User: What surface of the chemotaxis protein CheW does this minibinder cover?

Target: MSKVVVVRTGNEEYAIPLQSVVSIEKIEGITPIPKMPDYVTGMIEKRQNVIPVIDLEYIFYHRFIKPDEHTRLVVVKSGEHIIGILVNEAKEIIEIPSESVKQIGLLASPATAYILGVVSLNDCLVTIINSEVLIGSLEGINVLLAEMESRQ

Starting binder: MTKRERYVAEFKELARRQKQHILQKIADDEEVTRRDVEVFMMLLKLAAGVEQGRDRVTITFADPNGNPVTLDINPQNLADIERMRAIVDEIVQ

In silico complex, binder last:
Amino acid sequence: MSKVVVVRTGNEEYAIPLQSVVSIEKIEGITPIPKMPDYVTGMIEKRQNVIPVIDLEYIFYHRFIKPDEHTRLVVVKSGEHIIGILVNEAKEIIEIPSESVKQIGLLASPATAYILGVVSLNDCLVTIINSEVLIGSLEGINVLLAEMESRQ
Amino acid sequence: MTKRERYVAEFKELARRQKQHILQKIADDEEVTRRDVEVFMMLLKLAAGVEQGRDRVTITFADPNGNPVTLDINPQNLADIERMRAIVDEIVQ
């Protein structure tokens, strides 16, 4: 049993456990950061903090999000860091019964360790992801995190 | 319809079939493997990369033994797309 934020990335639905989520926000100008991996859109300044922004559509599909009125920033806690995940749409916060989730096997490739499971909601596939594991698996993430620490 | 557009449509249709396969497993209370989901996401990534005319698409999936396989293709090169389409037949079967 867990509450999740259901998001759309590309044309597919994903869910992020609510316990990882700090906030869901409209985007209001993202400042590019030079010399970062392609999935890094840039950074934003919030409440005297600088938050890096990563593009989930790029991470999954190598296609950059084209911002529109539905675009949202899902701000997550990842270890000691706060990171904004840009998504095409943040649809709803719902509670998913544990028994309805098909958990993905434990002994799997590290490349997809972030996939916790899948569920069918109204005959639509929703993939549940661990955002901390996803972020930790990104090529070049330590460069981004070091840059953010230097700018605090 | 160009050959490129046909490959995009084929990858999208294969992704749709893989999604339905996963949904059917859920409905039948069968195990959904990491590979099942990885194949689905791989097909979506291939379709997007070819449709956009990206100069590089990198895909990673687990083989039947769970070992990671990483492939790079140049979607601007039709021969690369054709080769990847053939590899996908082996992966999906």
């Amino acid at each position: 049993m867990s509450k999740v934020v259901v998001v759309r990335t590309g044309n597919e639905e994903y869910a992020i456990p609510l316990q990882s989520v700090v906030s869901i926000e409209k985007i209001e100008g993202i400042t590019p950061i030079p010399k970062m991996p392609d999935y890094v859109t840039g950074m934003i300044e919030k409440r005297q903090n600088v938050i890096p922004v990563i593009d989930l559509e790029y991470i999954f599909y190598h296609r950059f999000i084209k911002p529109d009125e539905h675009t949202r920033l899902v701000v997550v806690k990842s270890g000691e860091h706060i990171i904004g995940i840009l998504v095409n749409e943040a649809k709803e916060i719902i509670e998913i019964p544990s028994e309805s989730v098909k958990q993905i096997g434990l002994l799997a490739s590290p490349a997809t360790a972030y996939i916790l499971g899948v569920v069918s909601l109204n005959d639509c596939l929703v993939t549940i992801i661990n955002s901390e594991v996803l972020i930790g698996s990104l090529e070049g993430i330590n460069v981004l995190l070091a840059e953010m620490e230097s700018r605090q | 319809m160009t050959k490129r557009e046909r490959y995009v449509a084929e990858f999208k249709e294969l992704a749709r079939r893989q999604k339905q396969h996963i949904l059917q497993k859920i409905a039948d209370d069968e195990e959904v493997t990491r590979r099942d989901v990885e194949v689905f996401m791989m097909l979506l990534k291939l379709a997007a990369g070819v449709e956009q005319g990206r100069d590089r698409v990198t895909i990673t999936f687990a083989d039947p033994n769970g070992n990671p396989v990483t492939l790079d293709i140049n979607p601007q090169n039709l021969a690369d797309i054709e080769r990847m389409r053939a590899i996908v037949d082996e992966i999906v079967q």

Advisor: It lays two helices across a largely hydrophobic patch that includes CheW's Tyr14, Phe60, Ile104, Ile115, Val118 and Leu125, with charged Glu12, Arg63 and Lys102 alongside. All structures and binding effects here are computed; none of these binders has been made or assayed.

User: What does Phe40His + Met42Ala do in the binder's second helix?

Advisor: Predicted binding is improved, and this mutant becomes the current lead. Phe40 lies against target Glu12 and Leu125, while His40 keeps only Glu12. Position 42 has no lasting contact in either form. A more polar ring may suit the nearby acid, but neither edit can be credited alone.

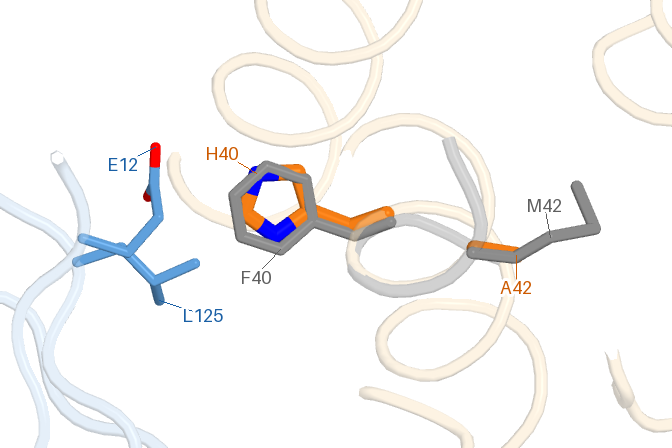
Phe40His + Met42Ala, with old side chains gray, new ones orange, and target Glu12 and Leu125 blue. Each close-up shows one of several predicted models, with close polar atoms joined by dashes; some don't hold up in repeat predictions, and the text doesn't count them.

User: How about Met41Lys?

Advisor: Predicted binding is unchanged, so the lead keeps methionine. Met41 rests against target Tyr14 and Phe60; lysine retains Tyr14, loses Phe60 and hydrogen-bonds to Thr127. Its long hydrocarbon stem and new bond may make up for the loss.

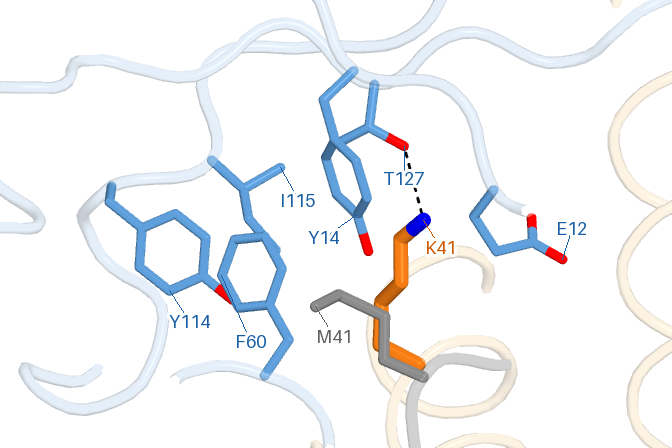
Met41Lys among target Glu12, Tyr14, Phe60, Tyr114, Ile115 and Thr127.

User: And Glu30Gly, in the loop between the helices?

Advisor: The calculation favors it, and it joins the current lead. Glu30 only grazes target Lys102, whereas Gly30 bonds to it through the backbone. Binder Arg34 also gains a hydrogen bond to the target's Ile115 backbone, though some contacts elsewhere lapse. Glycine's flexibility may let the loop settle differently.

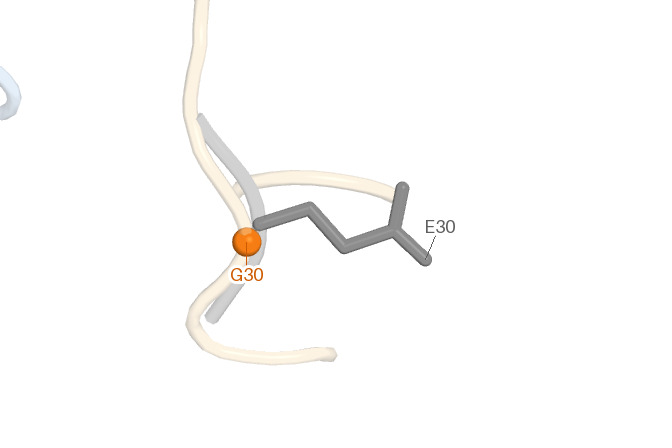
Glu30Gly, with no target residue near enough to draw.

User: What happens with Leu23Met + Val32Glu?

Advisor: This mutant is predicted to bind far worse and is dropped. In the first helix, Met23 keeps target Leu125 and adds Ser120, Asp123 and Cys124. In the loop, however, Glu32 gives up valine's contacts with target Lys102 and Val118, and binder Val37 loses target Ile104 and Val118. A charge beside this hydrophobic patch is the likely cause, though the edits are not separated.

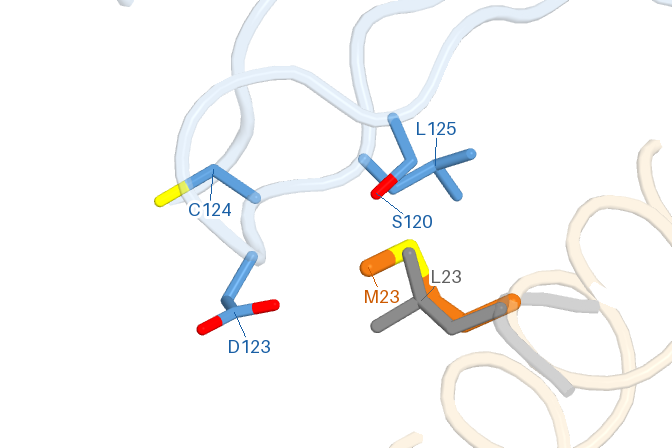
Leu23Met beside target Ser120, Asp123, Cys124 and Leu125.

User: How does Val37Ile fare?

Advisor: It is about as likely to bind, by the model, and Val37 stays. From the second helix, valine meets target Ile104, Ile115 and Val118; isoleucine keeps Ile115 and Val118. The extra carbon appears to add nothing.

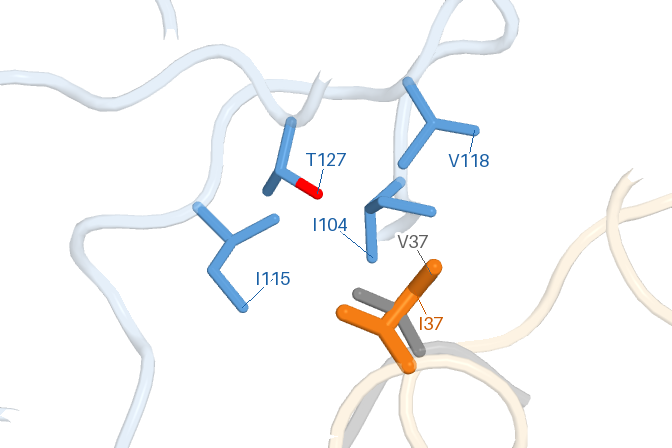
Val37Ile with target Ile104, Ile115, Val118 and Thr127.

User: What about Lys19Asn + His40Glu?

Advisor: The pair is expected to hurt and is not kept. Lys19, in the first helix, forms a salt bridge with target Glu12; asparagine loses it while still touching target Leu125. Glu40 replaces a histidine in only faint contact and puts a negative charge near that same Glu12. Both lost attraction and new repulsion could contribute.

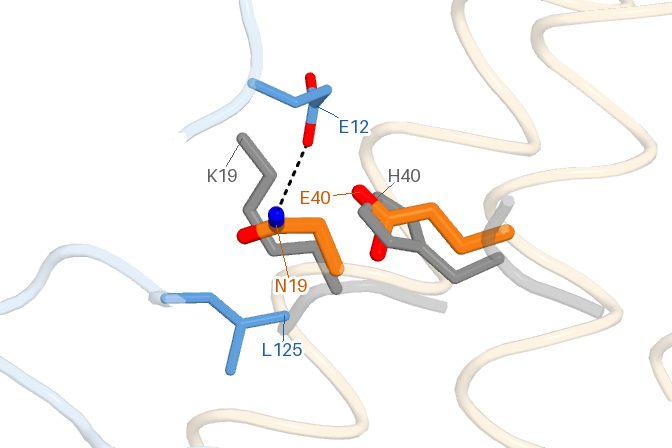
Lys19Asn + His40Glu near target Glu12 and Leu125.

User: And Lys19His?

Advisor: Predicted binding is reduced, so lysine remains. Histidine preserves the contact with target Leu125 but not the salt bridge to Glu12. It is shorter and mostly neutral, which suggests that this position needs a positive charge with reach.

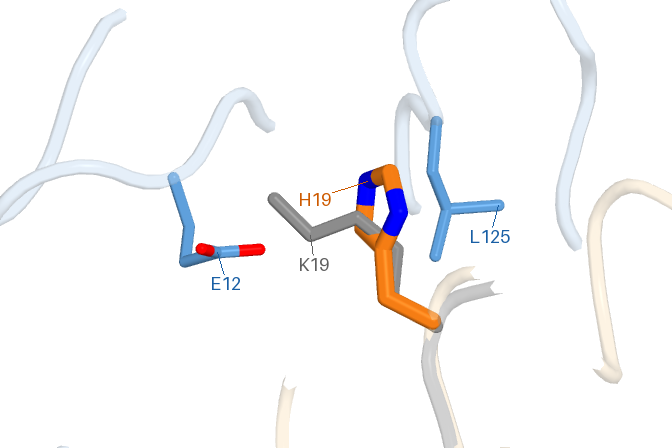
Lys19His beside target Glu12 and Leu125.

User: What comes of Arg34Lys + Pro68Arg?

Advisor: The calculation disfavors this mutant, and the lead stands. Arg34, early in the second helix, lies against target Ile104 and Ala108 and hydrogen-bonds to the backbone of Gly105, Thr112 and Ile115. Lysine retains only Ile104. In the binder's second strand, Arg68 loosens proline's contact with target Ser109. Lysine probably cannot reproduce the bonds of arginine's broad tip, but losing the proline may matter too.

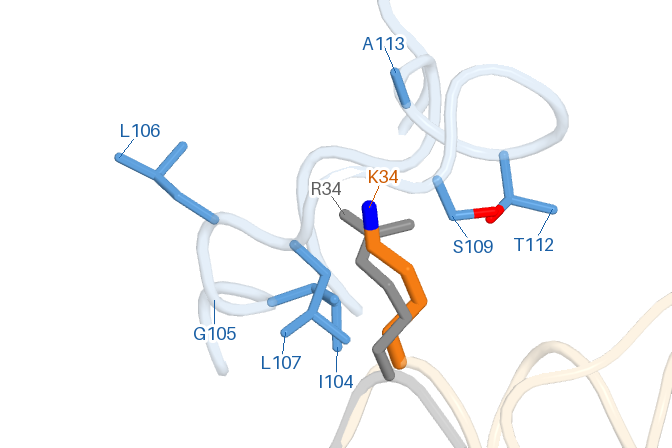
Arg34Lys among target Ile104, Gly105, Leu106, Leu107, Ser109, Thr112 and Ala113.

User: What does Glu51Leu do?

Advisor: It leaves predicted binding unchanged and is not adopted. Glu51, late in the second helix, forms a salt bridge with target Arg63, which leucine merely brushes. That bridge seems dispensable, perhaps because water competes for both charges.

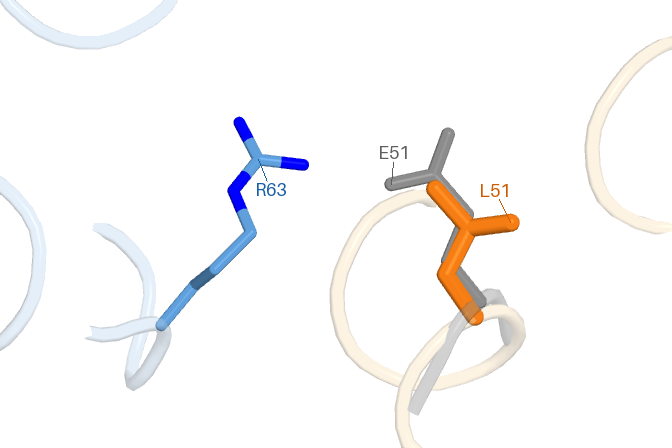
Glu51Leu next to target Arg63.

User: How about Met41Asn?

Advisor: By the model, this mutant is less likely to bind, so Met41 stays. In the current lead, methionine nestles against target Tyr14, Phe60 and Ile115, while asparagine only skims Tyr114 and Ile115. Since lysine is tolerated here, the trouble is probably a short polar side chain with no hydrocarbon stem to fill the space.

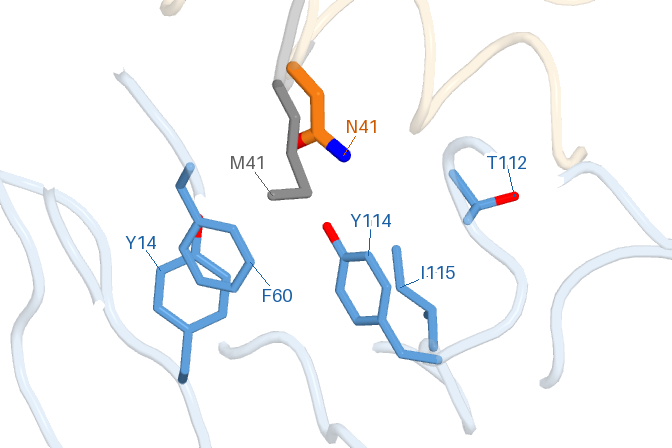
Met41Asn with target Tyr14, Phe60, Thr112, Tyr114 and Ile115.

User: And Lys19Arg?

Advisor: It is expected neither to help nor to hurt, and the lead keeps lysine. Arginine maintains both the salt bridge to target Glu12 and the contact with Leu125, suggesting that either long, positive side chain serves.

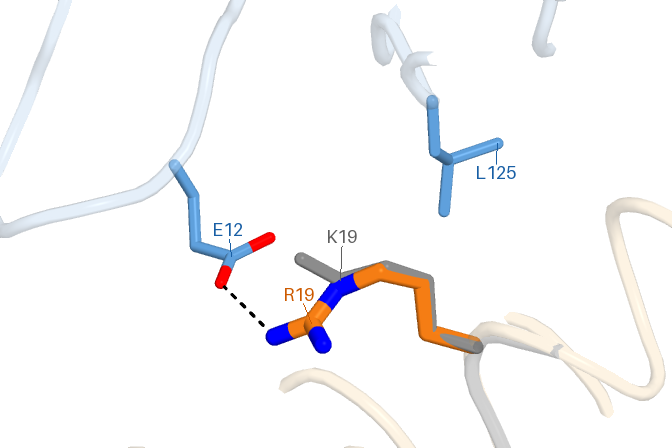
Lys19Arg alongside target Glu12 and Leu125.

User: What happens with Gly30Gln?

Advisor: Predicted binding is about the same, and Gly30 stays. Glutamine loses the backbone hydrogen bond to target Lys102 and hardly reaches that residue, so the bond appears not to be essential.

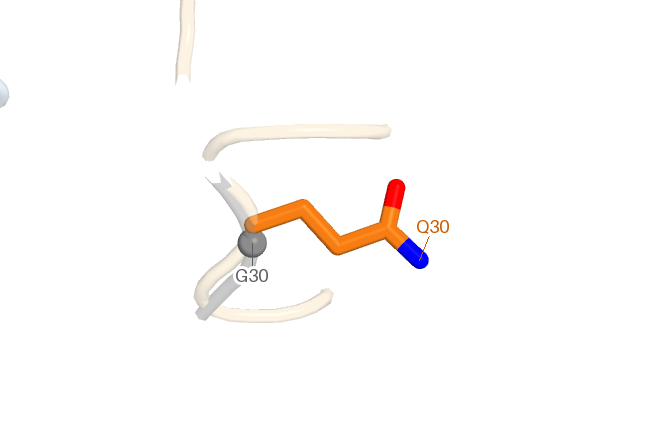
Gly30Gln, with no target residue within drawing range.

User: How does Lys19Arg + Arg34His fare?

Advisor: The calculation has no clear preference, so neither edit is kept. Arg19 again pairs with target Glu12. His34 retains target Ile104 and the Gly105 backbone bond, loses arginine's other contacts, and meets Leu107 and Pro110. These new ring contacts may offset the missing hydrogen bonds.

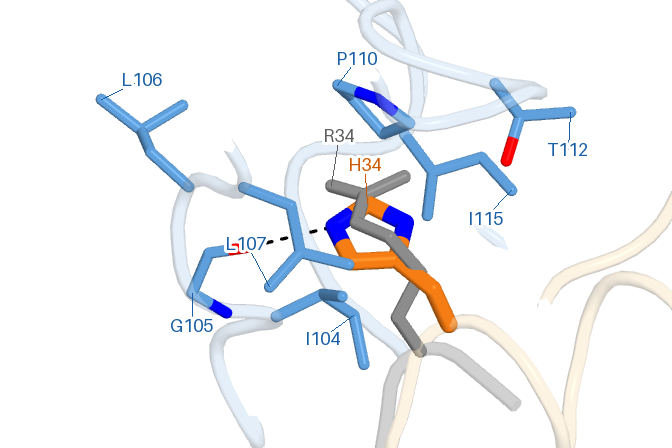
Arg34His among target Ile104, Gly105, Leu106, Leu107, Pro110, Thr112 and Ile115.

User: What about Arg54Lys, in the loop after the second helix?

Advisor: This mutant is predicted to bind about equally well, leaving the lead as it is. Arginine's hydrogen bond to the backbone of target His62 disappears, but binder Gln52 forms one there, possibly compensating.

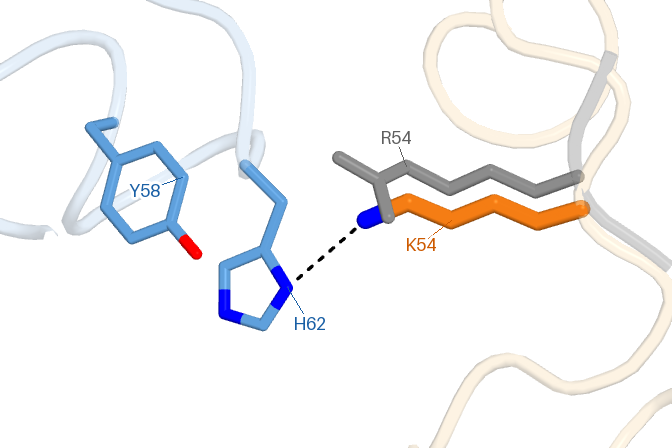
Arg54Lys near target Tyr58 and His62.

User: And Glu38Leu?

Advisor: It is expected to hurt, and Glu38 remains. From the second helix, glutamate touches and hydrogen-bonds to target Thr112. Leucine still touches it and adds Ile115, but cannot form the bond, and binder Val37 and Met41 lose target Val118 and Ile115, respectively. The threonine hydroxyl seems to prefer a polar partner.

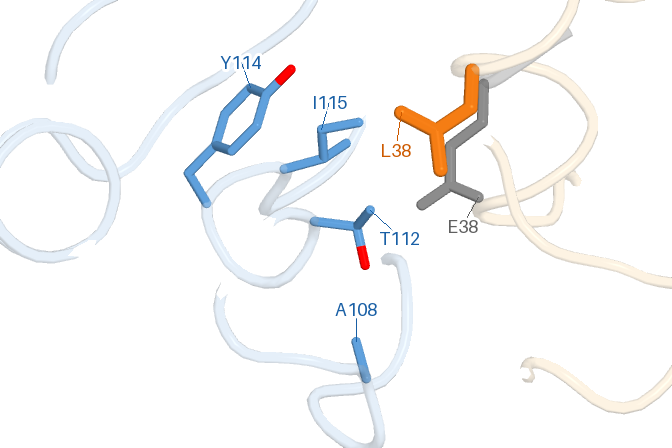
Glu38Leu with target Ala108, Thr112, Tyr114 and Ile115.

User: What does Gly30Glu + Asp72Asn do?

Advisor: Predicted binding is unchanged, and the lead stands. Glu30 loses the backbone bond to target Lys102, while position 72, in the binder's second strand, has no persistent contact either way. Restoring glutamate might be expected to undo the earlier gain, and the contacts do not explain why it doesn't here.

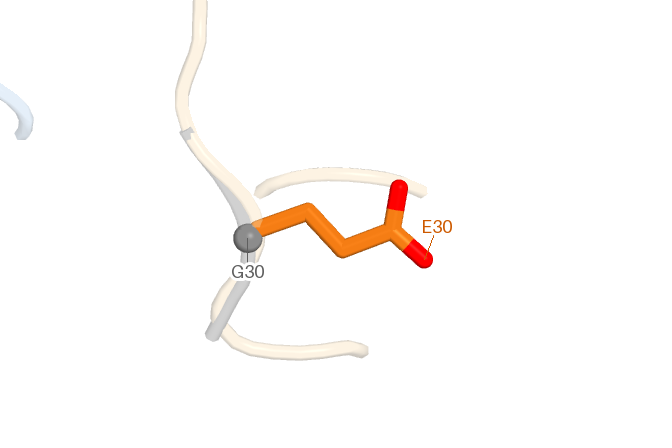
Gly30Glu, with no target residue close enough to show.

User: Which design is best overall?

Advisor: The one carrying Glu30Gly + Phe40His + Met42Ala. It is predicted to bind far better than the start, and its interface is modelled with confidence.

Final binder: MTKRERYVAEFKELARRQKQHILQKIADDGEVTRRDVEVHMALLKLAAGVEQGRDRVTITFADPNGNPVTLDINPQNLADIERMRAIVDEIVQ

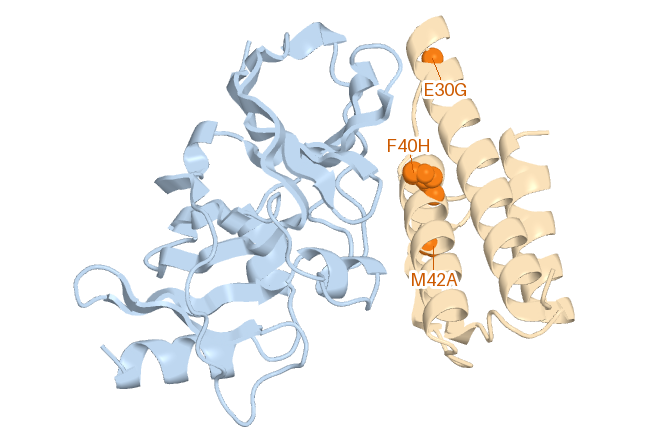
The whole final complex, with the target pale blue, the binder pale orange and side chains that differ from the start as orange spheres.

User: What does this target want from a binder?

Advisor: The predictions favor a hydrophobic face, with binder Ile22 and Leu23 on target Leu125, and binder Ile26, Val32 and Val37 around target Val118. Position 41 needs a long side chain, methionine or lysine, to reach target Tyr14.

Around that face, they favor lysine or arginine at 19 for target Glu12, and glutamate at 38 for target Thr112. At 34, arginine or histidine can hydrogen-bond to the target's Gly105 backbone. His40 and Ala42 are favored as a pair, and Gly30 less certainly, while positions 51 and 54 tolerate the edits tried.

The calculation argues against removing the positive charge at 19, or placing asparagine at 41 or leucine at 38. On the evidence of paired edits only, it also disfavors lysine at 34 and glutamate at 40 or, especially, at 32.